The target was 5-hydroxyisourate hydrolase from Pezizomycotina: MSSNPPAKPPITCHVLDTTIGRPAANIPVTLTLYPSSSSSSTTSSSNLSFTATTNTDGRVTSWTPSTPFSSTTLAEAFAQAGDQRYALTFDTEAYFGERGIATFFPEVEVKFVVREGGKGEHYHVPVLLGPFGYTTYRGS

The starting binder was a nanobody of 115 residues: EVQLVESGGGLVQAGESLRLSCAASGSKYRIYSMGWYRQPPGKQREGVAAITFRGILYYAESVKGRFAISKANAKNTVYLQMNSLRPEDTAVYYCKVIYGGQQYWGQGTQVTVSS

This is the structural model for those sequences.
């Protein structure tokens, strides 16, 4: 075998299109990790970023590192010490635009915190998405 | 699918300036980041400068203070202003775009800086 499949990422998401009651495929998603206020690292205080597109089940199950000039993976970033502030950004205008539907939301952004004591947990963020309303919560 | 059109390369003398541009077309979604990498003769490709959709700028240490990246959002076009050019800046410069969870590369444009 040339390689093992990647480990399940610590952060995943899922989008359901409530106008049709089905998964929302092909939504571009960005996961951003903001700099720690208490960092003593010599690295840049810039955001780390990871990108994906929702699959046919409306899910993101793997992330591509997208921070310029860095190959830091989400697993490596998540393992860093301290509380971490994240945002998931869903390009929902493009999704509905392809379907001829005007939406109130140019994007949907969900901000959340992973506490130091919670680094052993998995964080799943479902979004129930409509063109004029959405619901999100911490899932399983 | 995104198509990239690069321009602005050429031959210049050390100390002179050039401006590269890269226009992205065909995007249905917001482009996450646009930037420039370069491949000097006989060396590996290296990052030069990048800008994200939120306006965050990244520069290689070797070009800070000499190069400036900017973006015209209405045109999905990124510019690299290269000032105080040195022979070490000689390379093929590639536009790189991150869009839809994918990376897209331009064809490359040659920049040659003679001493």
């Amino acid at each position: 075998m040339s390689s093992n499949p990647p480990a399940k990422p610590p952060i995943t998401c899922h989008v359901l299109d409530t106008t049709i009651g089905r998964p929302a495929a092909n939504i571009p998603v960005t996961l951003t990790l903001y700099p720690s206020s208490s960092s003593s690292s010599t690295t840049s205080s810039s955001n780390l970023s990871f990108t994906a597109t929702t699959n046919t089940d409306g899910r993101v199950t793997s992330w591509t590192p997208s921070t310029p000039f860095s190959s830091t993976t989400l697993a490596e970033a998540f393992a860093q010490a301290g509380d971490q502030r994240y945002a998931l950004t869903f390009d929902t205008e493009a999704y509905f635009g392809e379907r001829g539907i005007a939406t109130f939301f140019p994007e949907v952004e969900v901000k959340f915190v992973v506490r130091e004591g919670g680094k052993g947990e998995h964080y799943h963020v479902p979004v129930l998405l409509g063109p004029f309303g959405y619901t999100t919560y911490r899932g399983s | 699918e995104v198509q990239l059109v690069e321009s602005g390369g050429g031959l210049v003398q050390a100390g002179e300036s050039l401006r590269l541009s890269c226009a992205a077309s065909g995007s249905k979604y917001r482009i996450y980041s646009m930037g420039w990498y370069r491949q000097p003769p006989g060396k590996q490709r290296e990052g030069v400068a990048a800008i994200t959709f939120r306006g965050i700028l990244y520069y290689a240490e070797s070009v800070k203070g000499r190069f400036a990246i900017s973006k015209a959002n209405a045109k999905n076009t990124v510019y690299l202003q290269m000032n105080s050019l040195r022979p070490e800046d000689t390379a093929v410069y590639y536009c790189k775009v991150i869009y839809g969870g994918q990376q897209y590369w331009g064809q490359g444009t040659q920049v040659t800086v003679s001493s």

We'll number each chain sequentially, without an antibody scheme. The site spanned target strands bearing Pro28, Thr51 and Glu109, a helix bearing Glu98, and loops bearing Pro68, Phe69 and Glu107. At the outset, the binder's Arg30 and Arg54 formed salt bridges with target Glu107, while its Tyr37, Ala50 and Tyr58 covered the Pro68–Phe69 patch. Every structure and binding change you'll meet was computed, and none was checked by measurement.

## Round 1: Ala50Val and Phe53Tyr

We begin in the binder's CDR2, where Ala50 rested on target Pro68 and Phe53 had no lasting contact. The modeled complex suggested that the pair tightened binding, and it became our baseline, the best design so far. Val50 reached Phe69 as well as Pro68, and Tyr53 grazed Thr89 and Glu107. Fuller coverage of the hydrophobic patch may have helped, though we can't divide the credit.

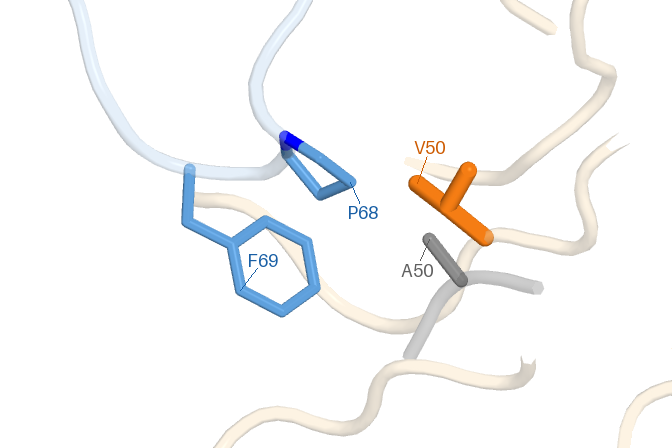
Ala50Val beside target Pro68 and Phe69, with the old side chain gray, the new one orange and target residues blue. Only one of the repeated predictions is pictured each time, with dashes for its possible hydrogen bonds; the text follows the consensus of the predictions, so the two can differ.

## Round 2: Gly100Leu

In CDR3, Gly100 only brushed target Thr53. Binding-wise, the leucine variant was predicted to be impaired, so we kept the baseline. Leu100 lay against Pro28 and Thr53, so the contacts alone don't explain the loss.

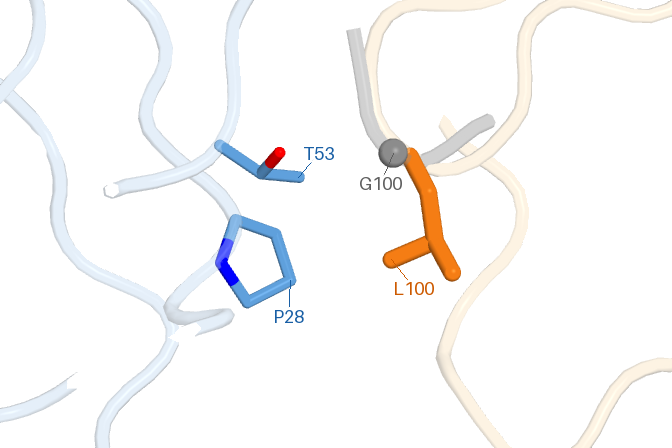
Gly100Leu with target Pro28 and Thr53.

## Round 3: Gly101Leu

Next door, Gly101 made a backbone hydrogen bond to target Thr64. Next to the baseline, this variant was predicted to bind better, and it was carried forward. Leu101 settled against Pro28 and Thr51, probably burying nonpolar surface that glycine could not. Elsewhere, binder Arg30 gained a hydrogen bond to the Pro106 backbone, and binder Tyr32 traded its Thr30 contact for a hydrogen bond to Asp91.

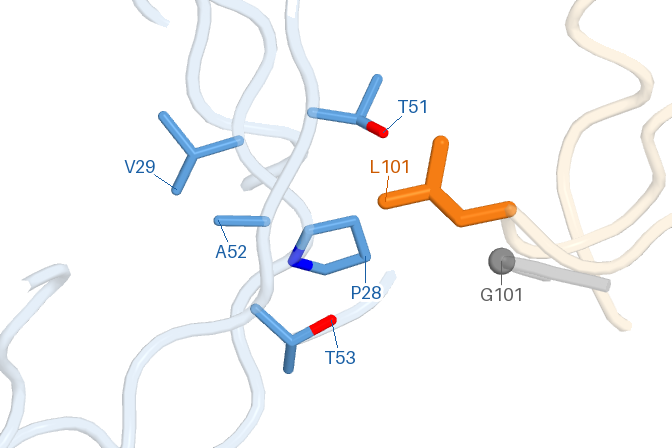
Gly101Leu near target Pro28 and Thr51, with the old binder laid onto the new pose.

## Round 4: Tyr29Lys, Arg30Thr and Arg54Gln

By now, Tyr29 in CDR1 hydrogen-bonded to target Glu98. Arg30 paired with Asp91 and Glu107, and Arg54 with Glu107 and Glu109. With all three mutations present, the binder's hold was expected to loosen sharply, and the baseline stayed. The variant could not be placed reliably on the target. Removing both arginines from an acidic surface is a plausible cause.

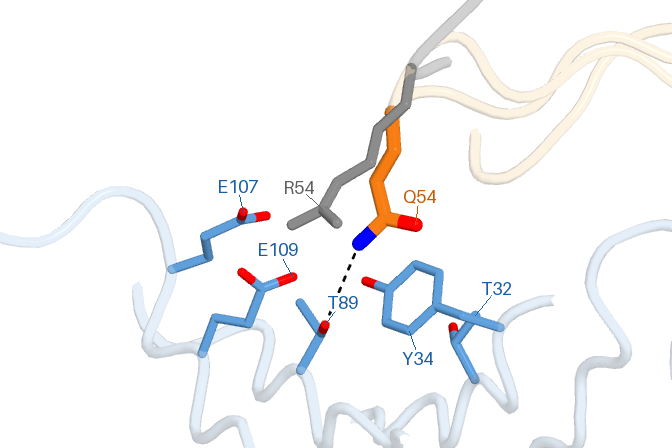
Arg54Gln near target Glu107 and Glu109.

## Round 5: Tyr53Arg and Leu101Ile

Tyr53 hydrogen-bonded to target Glu107, and Leu101 sat on Pro28 and Thr51. The pair was a large predicted loss for binding and was dropped. Yet Arg53 formed a salt bridge with Glu107, Ile101 touched Pro28 and Thr53, and binder Tyr29 and Arg30 gained helix contacts. Tyr32 lost its bond to Asp91. Perhaps isoleucine's earlier branching fitted poorly, or another arginine crowded Glu107, but the contacts don't settle it.

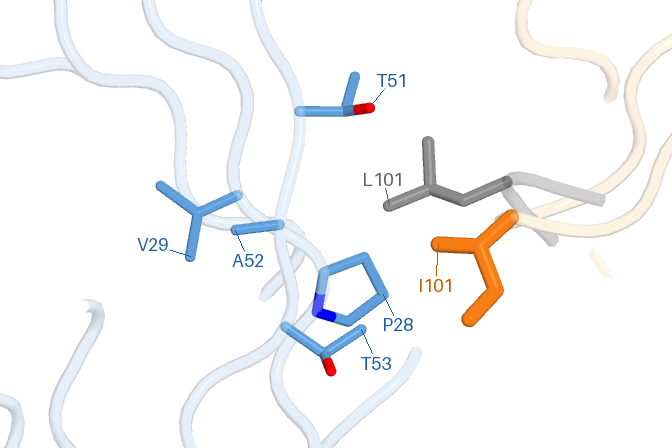
Leu101Ile with target Pro28, Thr51 and Thr53.

## Round 6: Val50Pro, Tyr58Leu and Leu101Thr

Val50 and Tyr58 shared target Pro68 and Phe69, with Tyr58 also reaching Ser46, while Leu101 covered Pro28 and Thr51. Bearing these substitutions, the binder was predicted to bind far less strongly, and we kept none. No trustworthy complex emerged. Smaller side chains may have weakened both patches, and proline could have distorted the binder's strand.

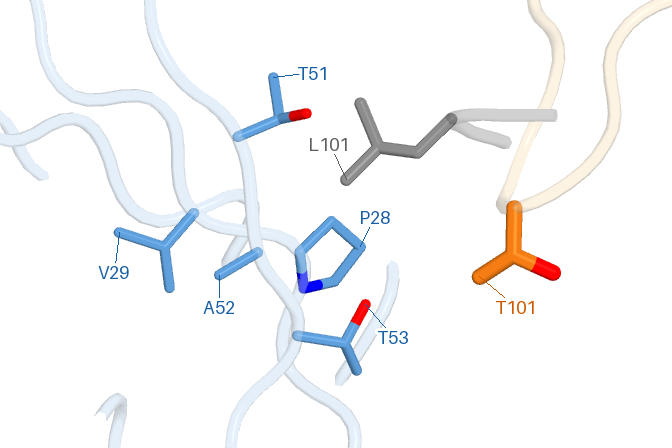
Leu101Thr near target Pro28 and Thr51, with the variant laid onto the earlier pose.

## Round 7: Arg30His, Tyr58Trp and Leu101Tyr

These mutations replaced the arginine at target Asp91 and Glu107, the tyrosine at Pro68 and Phe69, and the leucine at Pro28. The modeling suggested much looser binding, leaving the baseline in place. The docking was uncertain. Histidine is mostly uncharged at neutral pH, and the larger rings may not have fitted.

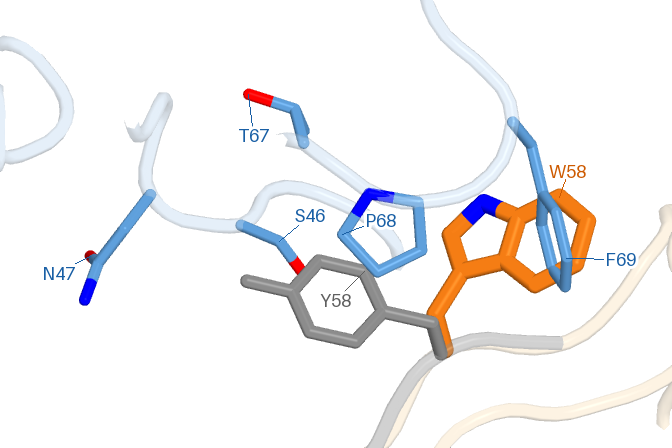
Tyr58Trp near target Ser46, Pro68 and Phe69, with the variant laid onto the earlier pose.

## Round 8: Ile98Asp

The binder's Ile98, in CDR3, had no persistent target contact in this baseline. Predicted binding was essentially unchanged, and the mutation wasn't adopted. Asp98 also stayed clear of the target, which probably explains the tolerance. Binder Tyr29 picked up contacts with Ala94 and Gly97, without evident benefit.

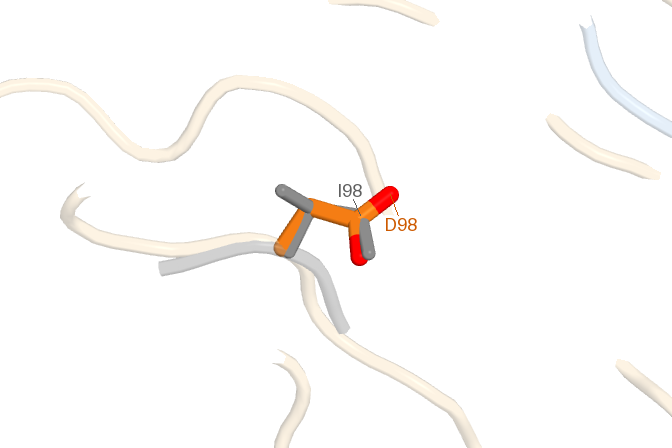
Ile98Asp, with no target residue close enough to draw.

## Round 9: Lys28Arg

Lys28, in CDR1, formed a salt bridge with target Glu98. Compared with the baseline, the arginine variant was predicted to bind far worse and was set aside. Arg28 kept the charge but found no steady partner. Losing the bridge probably mattered in this setting.

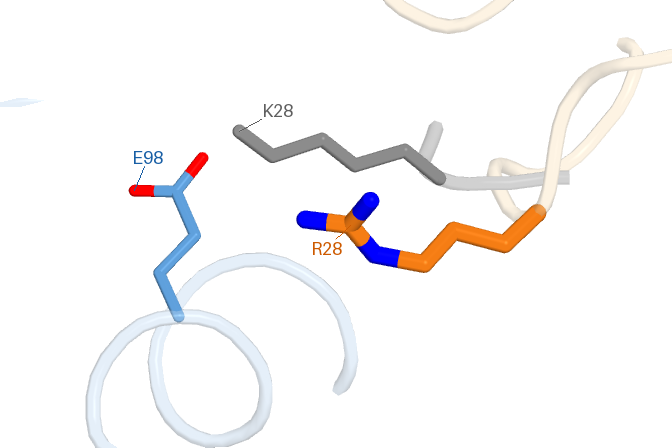
Lys28Arg with target Glu98.

## Round 10: Arg30Ile and Tyr58Arg

Arg30 engaged target Asp91, Pro106 and Glu107, and Tyr58 lay over Ser46, Pro68 and Phe69. With these mutations, the computed hold weakened greatly, so the baseline stood. The binder's position was unresolved. The chemistry looked mismatched at both places: a hydrocarbon where acids had been paired, and a charge at a nonpolar patch.

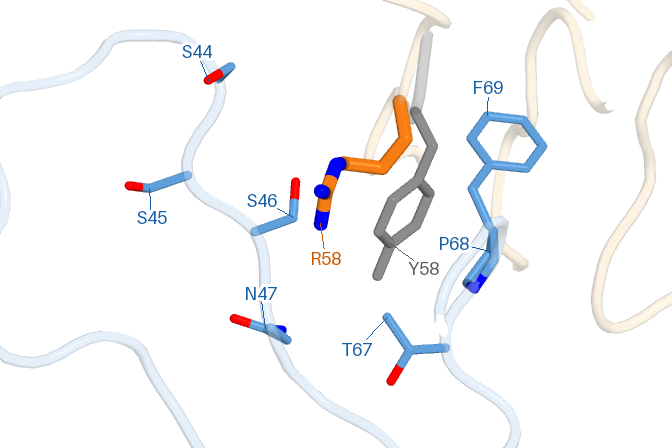
Tyr58Arg near target Ser46, Pro68 and Phe69, with the variant laid onto the earlier pose.

## Round 11: Lys28Val and Arg54Val

Lys28 paired with target Glu98, and Arg54 with Glu107 and Glu109. The two valines were a heavy predicted loss and went no further. There was no dependable structure to inspect, but valine presumably lacked both the charge and the reach for those glutamates.

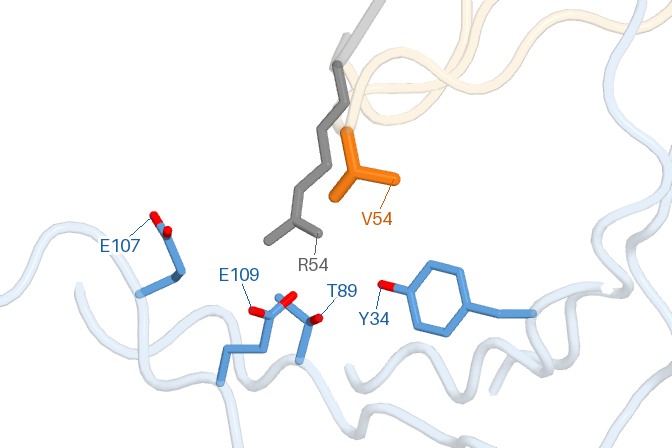
Arg54Val near target Glu107 and Glu109.

## Round 12: Lys28Leu and Leu57Tyr

Lys28 bridged to target Glu98, whereas Leu57, in CDR2, had no regular partner. Carrying both mutations, the binder was expected to bind much more weakly, and we retained the baseline. Its placement was doubtful. The missing charge at 28 is the likelier cause, although Tyr57 wasn't tested alone.

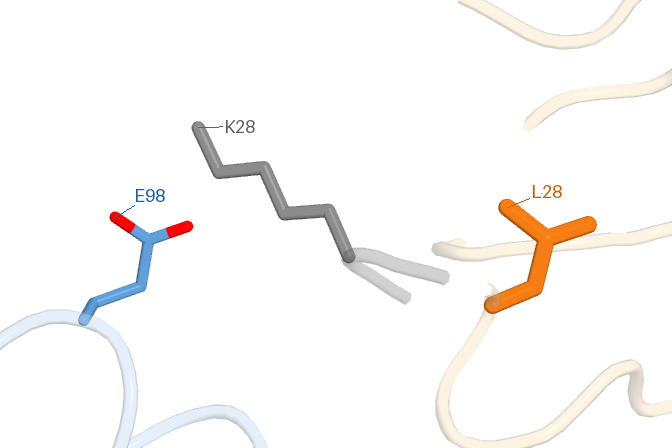
Lys28Leu near target Glu98, with the variant laid onto the earlier pose.

## Round 13: Tyr29Phe, Leu57Ile and Tyr58Gln

Tyr29 hydrogen-bonded to target Glu98, Leu57 stood apart, and Tyr58 covered Ser46, Pro68 and Phe69. The model suggested that this trio greatly loosened binding, and it was discarded. No convincing arrangement appeared. Losing the hydroxyl at 29 or the ring at 58 could each have contributed.

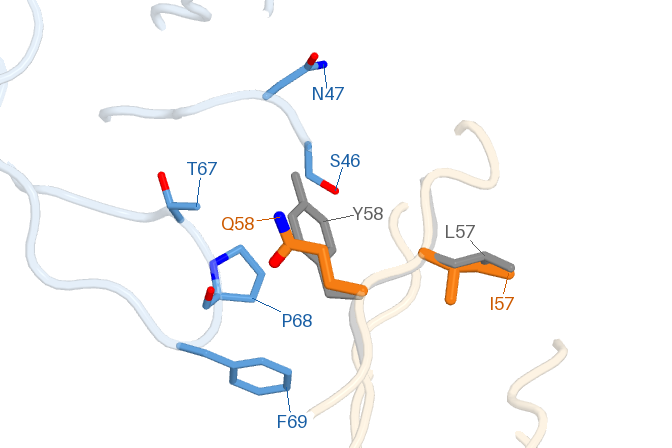
Tyr58Gln and Leu57Ile near target Pro68 and Phe69, with the variant laid onto the earlier pose.

## Round 14: Arg30Tyr, Tyr32Lys and Tyr53Phe

Arg30 bridged target Asp91 and Glu107, while Tyr32 hydrogen-bonded to Asp91 and Tyr53 to Glu107. Predicted binding was severely impaired, and the baseline survived. The complex was too uncertain to read. Lysine at 32 apparently couldn't make up for dismantling that polar network.

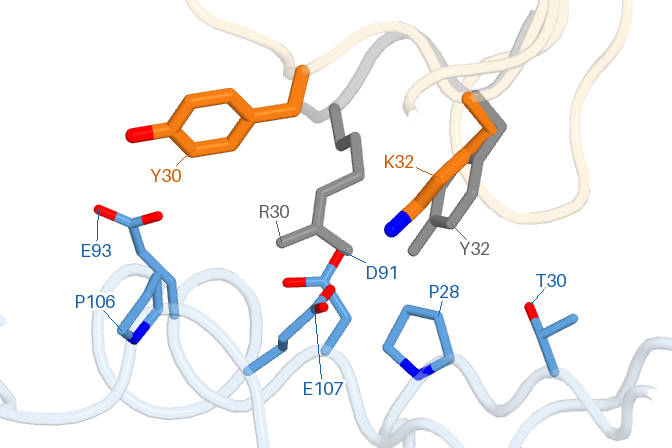
Arg30Tyr and Tyr32Lys near target Asp91 and Glu107, with the variant laid onto the earlier pose.

## Round 15: Lys28Arg, Gly100Leu and Gln102Lys

Lys28 paired with target Glu98, while CDR3's Gly100 and Gln102 had no sustained contacts. Against the baseline, this variant was predicted to bind better, and it took over. Arg28 now held the Glu98 bridge, Leu100 skimmed Asp91 and Ala94, and Lys102 stayed free. Binder Tyr29 gained contacts with Glu93, Ala94 and the Gly97 backbone, while Arg30 let go of Asp91 and Pro106, and Tyr32 of Asp91.

Notice that Lys28Arg and Gly100Leu had each been predicted losses alone, the latter on an earlier baseline. A shift toward the helix may have accommodated them, but no single mutation can take the credit.

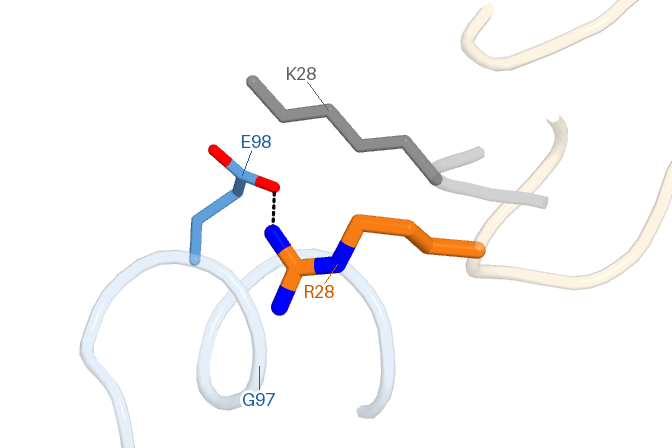
Lys28Arg with target Gly97 and Glu98.

## What this target wants

That last variant was the best overall, with a confidently modeled interface and far better predicted binding than the start: EVQLVESGGGLVQAGESLRLSCAASGSRYRIYSMGWYRQPPGKQREGVAVITYRGILYYAESVKGRFAISKANAKNTVYLQMNSLRPEDTAVYYCKVIYLLKQYWGQGTQVTVSS

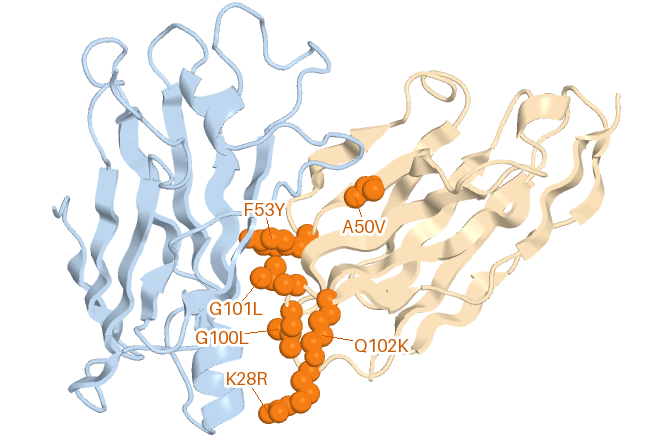
The final complex, with the target pale blue, the binder pale orange and the changed side chains as orange spheres.

The predictions favored long, positive side chains facing the target's acids: binder Arg30 at Glu107, Arg54 at Glu107 and Glu109, and lysine or, in the right context, arginine at 28 for Glu98. They favored tyrosines at 29 and 53, which could both pack and hydrogen-bond, against the helix and Glu107 respectively.

The nonpolar patches suited Tyr37, Val50 and Tyr58 around target Pro68 and Phe69, and Leu101 against Pro28, Thr51 and Ala52. Leu101 was the only predicted gain isolated by a single mutation.

The predictions argued against removing the charges at 28, 30 and 54, or replacing Tyr58 or Leu101, though that evidence came from combined mutations. And avoid assuming that an extra contact or a conservative swap will help, because here the same mutation fared differently in different company.